The target is a probable Fe(2+)-trafficking protein from Gammaproteobacteria.

Target sequence: MSKIFCKKYQTELDALNIAPVPGEKGQYIKDNYSAKAWSDWLDLQTMLINENQLDLSNKENRKWLNDQMEKYLNNSDYQKPSGYIPQ

Starting nanobody (VHH), numbered sequentially along the chain: QVQLVETGGGLVQAGGSLRLSCAASGNISSFFYMGWYRQAPGKQRELVAAILNSGSTRYADSVQGRFTISRDNAKNAVYLQMNSLTPEDTAVYFCNALKYPTVVDDDENLYWGQGTQVTVSS

Folding the sequences together gives this model.
């Protein structure tokens, strides 16, 4: 199990075994973020989808989620669901 | 390339039940989002039910308590159990899948089936 310096948590954590999404975006995430950062994003994304009642067949909703992901990974101002506790 | 094939549609009397199946080709054990949509003639396509890879589900208000979405990752399939059907449920039902959560290109990440007709007679 390899380690990586995780840009999100600013510490050495377990790396992702494979890119979590295809393309350059997926490789960038794998190269710069830990498995923990990705797992925590997936949990947050589920909360965002549920709280905002998002229809994911709608391209604008998917674009909005991608923007939230970018802000989350960069520790910028992203929407926080009710009751969400950042790790 | 993922292909989605819906089955289980047909004619049923009001108050009856149907179970729709959506079989997927290819490697789908990690699909992020799968859903059922419907479109009646002359109307816009609308979300009926969705299930996330987490198991979290959601339903349109008009079907809440009557319809149940479920997912069988081993069979690469999603089901929609439809109970207490009314003529208002008459539509073509489409299966939809989003394989990855962060890709915005519809041609690479979003898949639709061809649809199956559900007709509910009074």
């Amino acid at each position: 199990m390899s380690k990586i310096f995780c840009k999100k948590y600013q510490t050495e954590l377990d790396a992702l075994n494979i890119a979590p999404v295809p393309g350059e975006k997926g490789q960038y995430i794998k190269d710069n973020y830990s498995a923990k950062a990705w797992s925590d994003w997936l949990d947050l994304q589920t909360m965002l989808i549920n709280e905002n009642q998002l229809d994911l067949s709608n391209k604008e909703n998917r674009k909005w989620l991608n923007d939230q992901m970018e802000k989350y990974l960069n520790n910028s101002d992203y929407q926080k669901p009710s009751g969400y506790i950042p790790q | 390339q993922v292909q989605l094939v819906e089955t289980g549609g047909g004619l049923v009397q009001a108050g009856g039940s149907l179970r729709l199946s959506c079989a997927a080709s290819g490697n789908i054990s990690s699909f992020f989002y799968m859903g059922w949509y419907r479109q009646a003639p002359g109307k816009q396509r609308e979300l009926v039910a969705a299930i996330l890879n987490s198991g979290s589900t959601r339903y349109a208000d008009s079907v809440q308590g009557r319809f149940t979405i479920s997912r069988d990752n081993a069979k690469n399939a999603v089901y929609l159990q439809m109970n207490s059907l009314t003529p208002e449920d008459t539509a073509v039902y489409f299966c939809n899948a989003l394989k990855y959560p962060t890709v915005v290109d519809d041609d690479e990440n979003l898949y639709w089936g061809q649809g199956t007709q559900v007709t509910v007679s009074s």

All structures and binding effects here are computational predictions, with no experimental measurements behind them.

## Candidate 1: Y100F

Y100F, in the binder's CDR3, scores below the starting design. The tyrosine lies against V21 and P22 in a target loop, whereas phenylalanine keeps only P22. Binder V103 picks up V21, but framework Y37 loses its hydrogen bond to target S57. The hydroxyl may help position the ring, though it has no hydrogen bond of its own to the target.

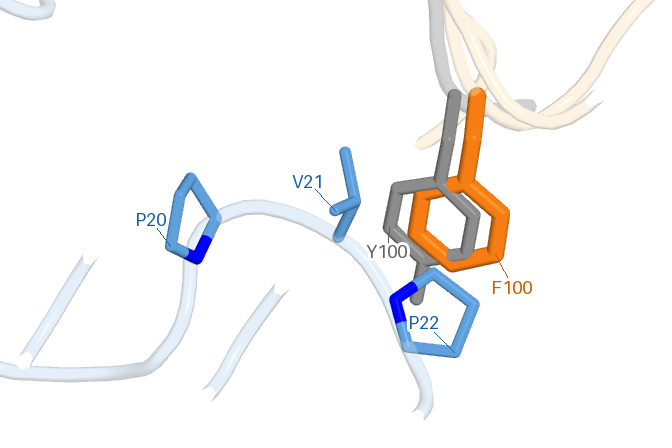
Y100F beside target P20, V21 and P22, with the old side chain in gray, the new one in orange and target residues in blue. The close-ups each come from a single predicted structure, whose polar contacts are dashed; the discussion ignores those that don't recur across predictions.

## Candidate 2: Y33L and L52H

Together, Y33L in CDR1 and L52H in CDR2 score far below the running best, still the starting design. Binder Y33 originally rests on target L56, and binder L52 on the helical residues T46 and I49. With a smaller side chain at one site and a more polar one at the other, no reliable complex is predicted. Either mutation could be responsible.

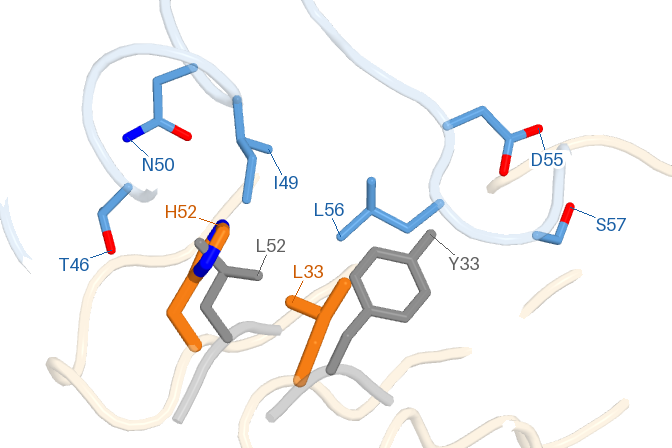
Y33L and L52H near target T46, I49, N50, D55, L56 and S57.

## Candidate 3: Y33W and L52N

The combination of Y33W and L52N scores below the running best. Tryptophan keeps target L56 and reaches I49, while asparagine replaces leucine's packing against T46 and I49 with a hydrogen bond to T46. Binder P101 and T102 also gain contacts. These additions may not repay the loss of a nonpolar side chain at 52, but the two mutations' effects are not separated here.

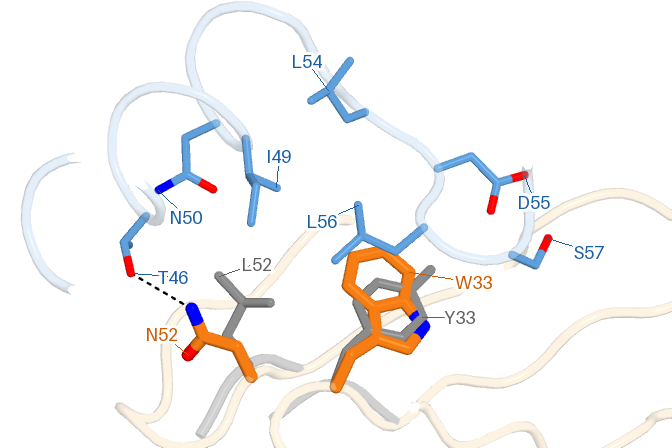
Y33W and L52N with target T46, I49, N50 and L54 through S57.

## Candidate 4: F32S

With F32S in CDR1, the design scores far below the running best and has no dependable binding pose. The phenylalanine spans target Q45, I49 and L56, bridging a helix and the following loop. Serine is too small and polar to cover that surface, which suggests that the ring is an anchor.

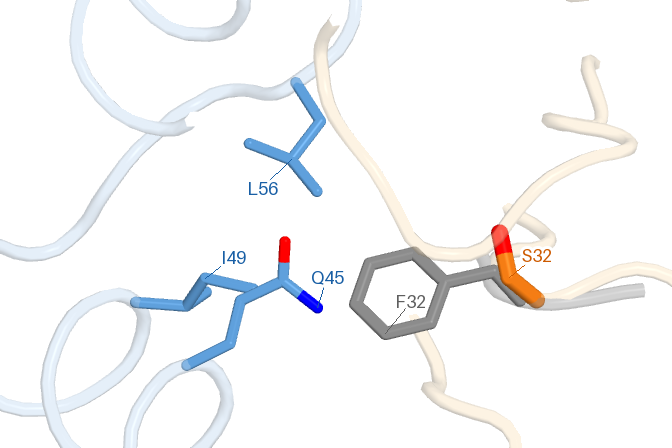
F32S, overlaid on the earlier pose, beside target Q45, I49 and L56.

## Candidate 5: T102L

T102L in CDR3 scores below the running best. Threonine touches target M69, and leucine gives this up for V21. Both partners are nonpolar, so the exchange does not clearly explain the drop, but extra hydrophobicity alone is evidently not enough here.

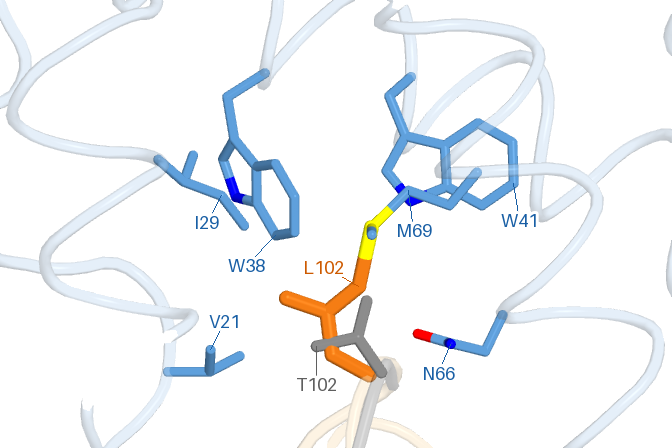
T102L among target V21, I29, W38, W41, N66 and M69.

## Candidate 6: Y33W

On its own, Y33W scores far below the running best. Tyrosine's contact with target L56 gives way to a complex that cannot be placed with confidence. The larger ring may be awkward to accommodate, although it does find a pose alongside L52N, so its effect seems to depend on its neighbors.

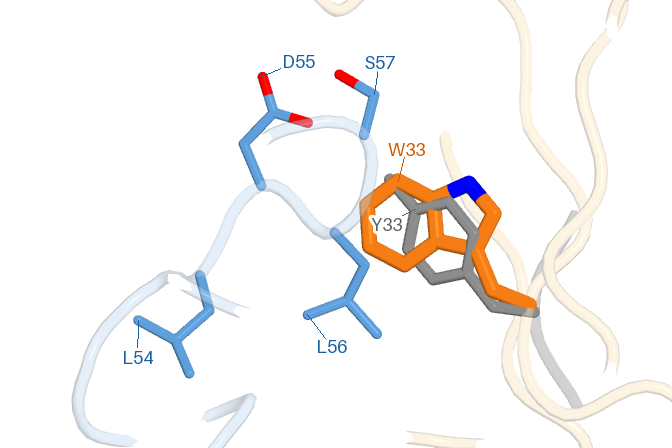
Y33W, superimposed on the earlier pose, near target L54, D55, L56 and S57.

## Candidate 7: V104Q

The CDR3 mutation V104Q scores far below the running best. Valine sits against target K63, and with glutamine the predicted pose becomes unreliable. Lysine has a hydrocarbon stem beneath its charge, and a compact nonpolar residue may suit that stem, or the shape of CDR3, better than a flexible amide.

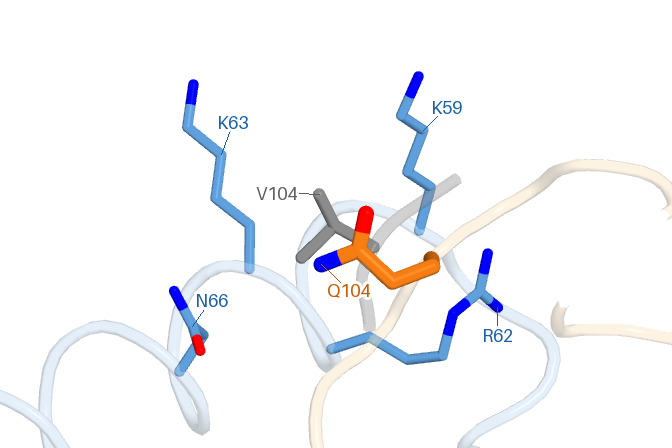
V104Q, placed on the earlier pose, with target K59, R62, K63 and N66.

## Candidate 8: S56Q

S56Q in CDR2 scores below the running best. The binder's serine hydrogen-bonds to target N50, while the longer glutamine leans on T46 instead. Losing the bond is a possible cause, but this mutation alone cannot distinguish that from a poor fit of the new side chain.

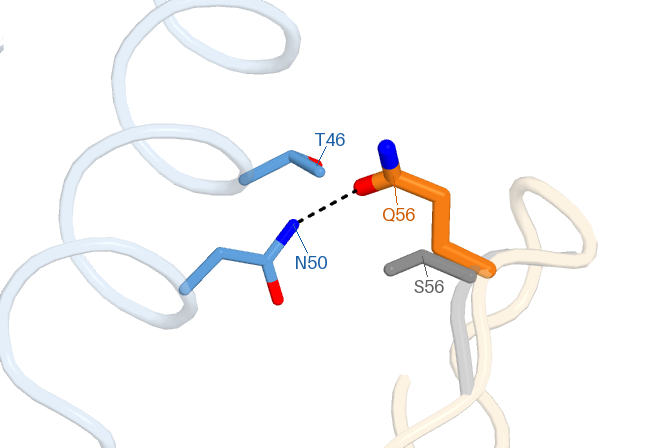
S56Q next to target T46 and N50.

## Candidate 9: R58N

R58N in CDR2 scores about level with the running best and is not kept. Asparagine still touches target Q53 but lacks arginine's hydrogen bonds to the backbone of Q53 and L54. Binder F32 also loses target L56, and binder Y37 its bond to S57. The arginine's bonds appear dispensable, perhaps because water can satisfy the same groups.

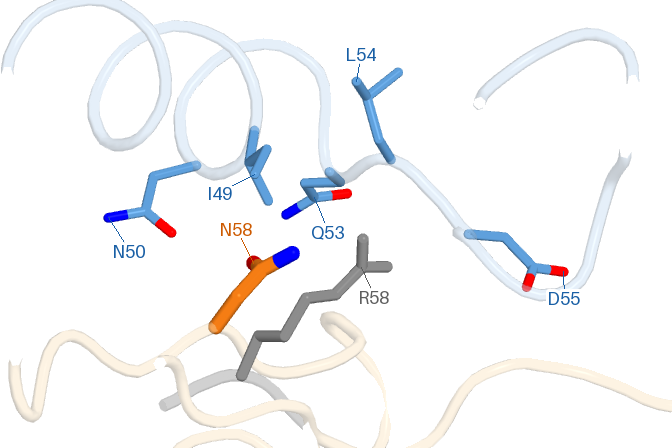
R58N beside target I49, N50, Q53, L54 and D55.

## Candidate 10: L98M

With L98M in CDR3, the score is essentially unchanged, and leucine stays. Methionine preserves the packing against target L56 and R62, as suits a flexible nonpolar residue of similar size. Elsewhere, binder T102 trades target M69 for Q45, R62 and L65, while binder F32 and Y37 lose the same interactions as with R58N.

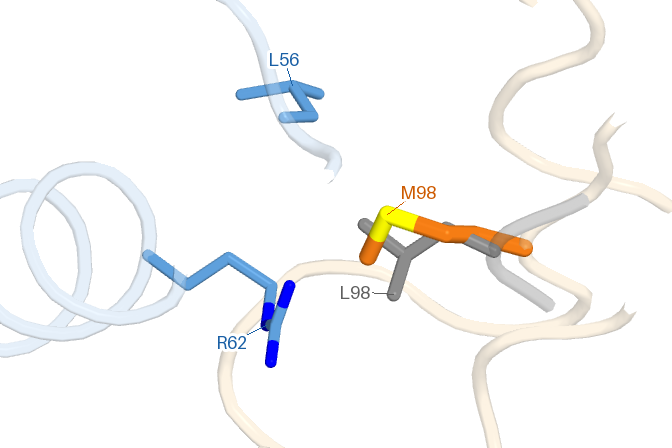
L98M with target L56 and R62.

## Candidate 11: N109Y

N109Y in CDR3 scores above the starting design and becomes the running best. Asparagine has no consistent target contact, but tyrosine reaches P22. Aromatic rings pack well against proline, a plausible source of the gain. Binder T102 adds target L65 and N66, and binder V103 adds V21. The improvement comes despite binder L52 leaving I49 and binder D106 losing its salt bridge to R62.

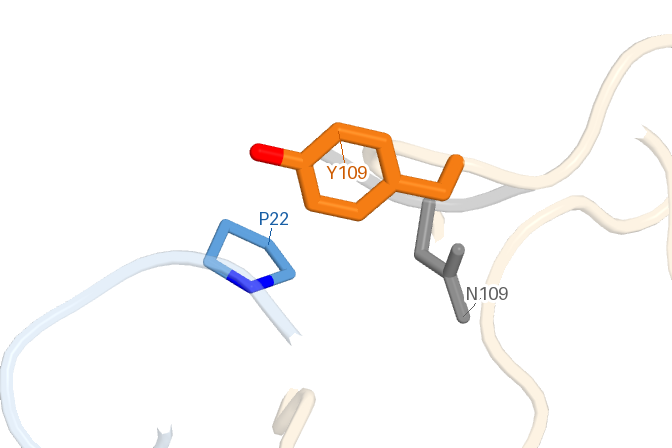
N109Y beside target P22.

## Candidate 12: L98F

L98F scores below the new running best, which carries N109Y. Phenylalanine meets the same target residues as leucine, L56 and R62. Binder V104 gains K59, R62 and K63, while binder L110 loses S57. Since methionine is tolerated, the rigid ring may be displacing neighboring parts of CDR3.

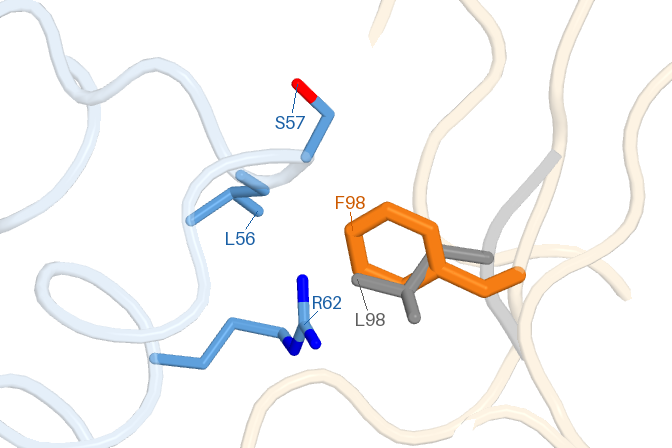
L98F near target L56, S57 and R62.

## Candidate 13: S56A

S56A scores on a par with the running best and is not adopted. Alanine cannot make serine's hydrogen bond and only grazes target N50. That bond therefore seems to contribute little, and its loss is unlikely to be the whole explanation for S56Q.

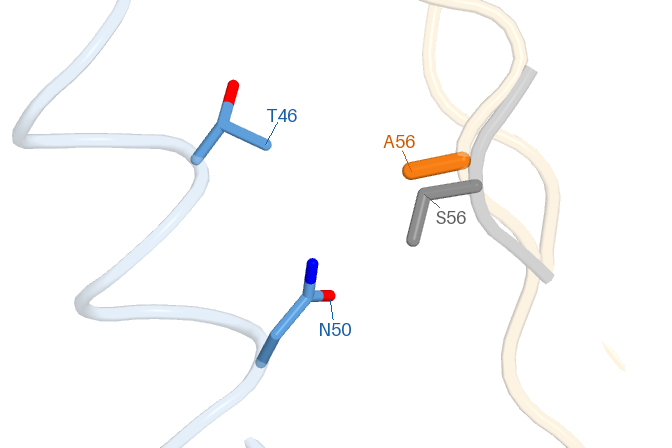
S56A with target T46 and N50.

## Candidate 14: L110W

Introducing L110W in CDR3 gives a design that scores below the running best. Tryptophan retains leucine's contact with target S57 and adds L56, while binder P101 and V104 also touch more of the target. The contacts do not explain the decline, though crowding by the large ring is possible.

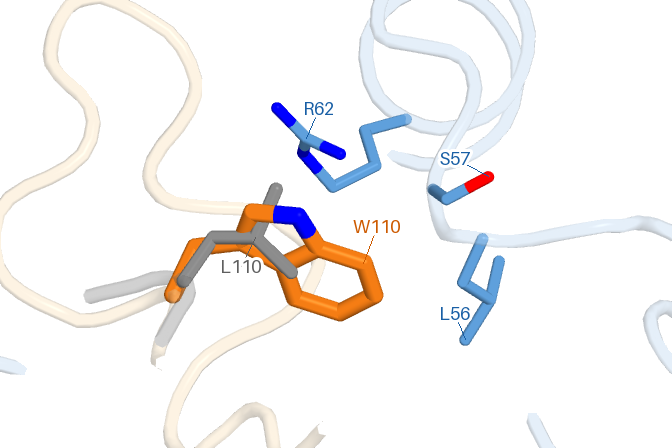
L110W beside target L56, S57 and R62.

## Candidate 15: T102E

T102E scores above the running best and is carried forward with N109Y. Threonine at this stage lies against target L65 and N66. Glutamate instead contacts V21, W38 and M69, and forms a backbone-mediated hydrogen bond with K25. Binder L52 regains I49 and binder V104 adds R62 and K63, while binder V103 loses V21.

Glutamate's reach and polar end may suit this site better than leucine does, although leucine was tried before N109Y. No salt bridge appears, so the benefit cannot simply be assigned to charge pairing.

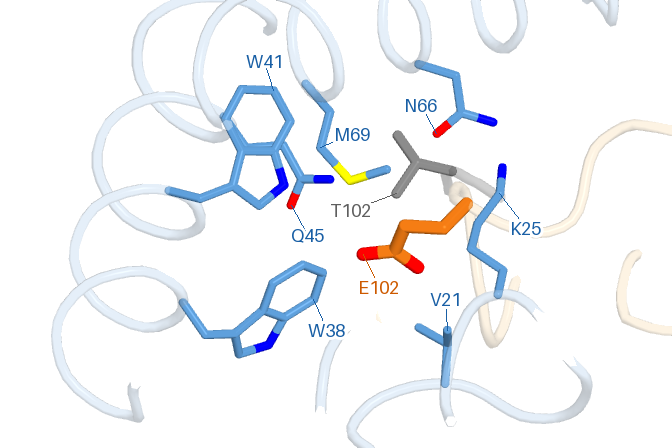
T102E among target V21, K25, W38, W41, Q45, N66 and M69.

## Candidate 16: Y33I and R58L

Paired, Y33I and R58L score above the running best, and both are kept. Isoleucine maintains the packing on target L56 but gives up a hydrogen bond that tyrosine makes to its backbone in the preceding design. At binder position 58, arginine's contact with Q53 is replaced by leucine's with I49 and N50. Better nonpolar coverage of the target helix is a reasonable explanation, but neither mutation is tested alone.

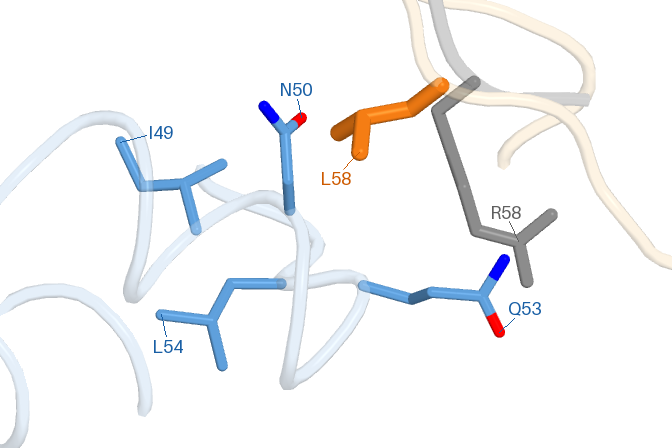
R58L beside target I49, N50, Q53 and L54.

## Candidate 17: S54A and S56R

S54A with S56R, both in CDR2, scores about the same as the running best, and neither is retained. Binder S54 only brushes target T46, and alanine makes no lasting contact. Arginine exchanges serine's hydrogen bond to N50 for packing on T46, much as glutamine does. Here, however, binder T57 gains a backbone hydrogen bond with N50, which may compensate, while binder Y100 loses V21. A long side chain at 56 is thus not always penalized.

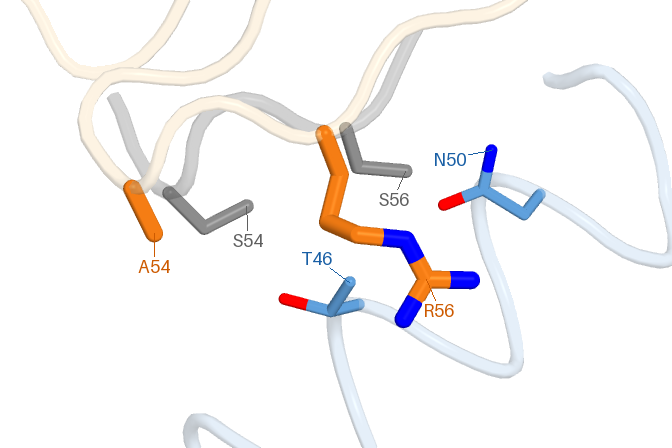
S54A and S56R near target T46 and N50.

## What the predictions favor

The overall best is candidate 16, which carries Y33I, R58L, T102E and N109Y. It scores far above the starting design, and its interface is predicted with confidence.

Final sequence: QVQLVETGGGLVQAGGSLRLSCAASGNISSFFIMGWYRQAPGKQRELVAAILNSGSTLYADSVQGRFTISRDNAKNAVYLQMNSLTPEDTAVYFCNALKYPEVVDDDEYLYWGQGTQVTVSS

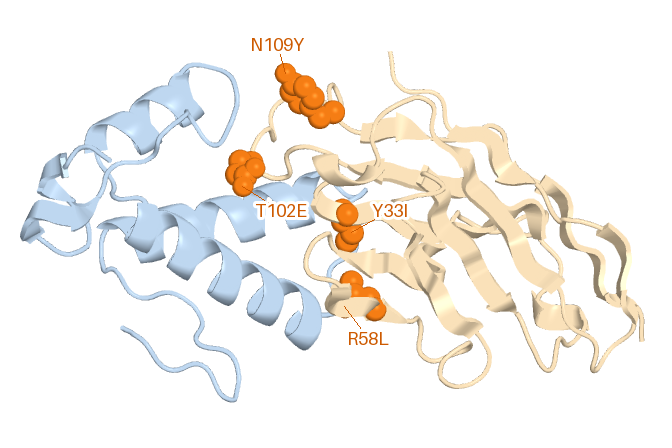
The whole final complex, with the target in pale blue, the binder in pale orange and the side chains that differ from the start as orange spheres.

The predictions favor nonpolar cover over target I49, L56 and their surroundings. The binder's aromatic F32 spans Q45, I49 and L56, supported by aliphatic residues: I33 and L98 on L56, L52 on T46, and L58 on I49 and N50. Methionine is tolerated at 98. The binder framework also takes part, with Y37 hydrogen-bonding to target D55 and S57 and L47 touching D55. Binder L110 and W112 lie against S57.

At the target's V21 and P22 loop, the favored arrangement is tyrosine at binder positions 100 and 109, with V103 alongside. Binder position 102 does best with glutamate, which reaches target V21, K25, W38 and M69. A compact valine at binder position 104 suits target R62, K63 and N66, and binder D107 supplies a salt bridge to R62 in the final model.

The predictions argue against serine at binder position 32, glutamine at 56 or 104, phenylalanine at 100 and leucine at 102. They also disfavor larger rings at 33, 98 and 110, even where contacts increase. Polar replacements at 52 are suspect, though seen only in combination. The hydrogen bonds from binder S56 and the original R58 appear expendable, so well-fitted packing is the better priority for predicted binding.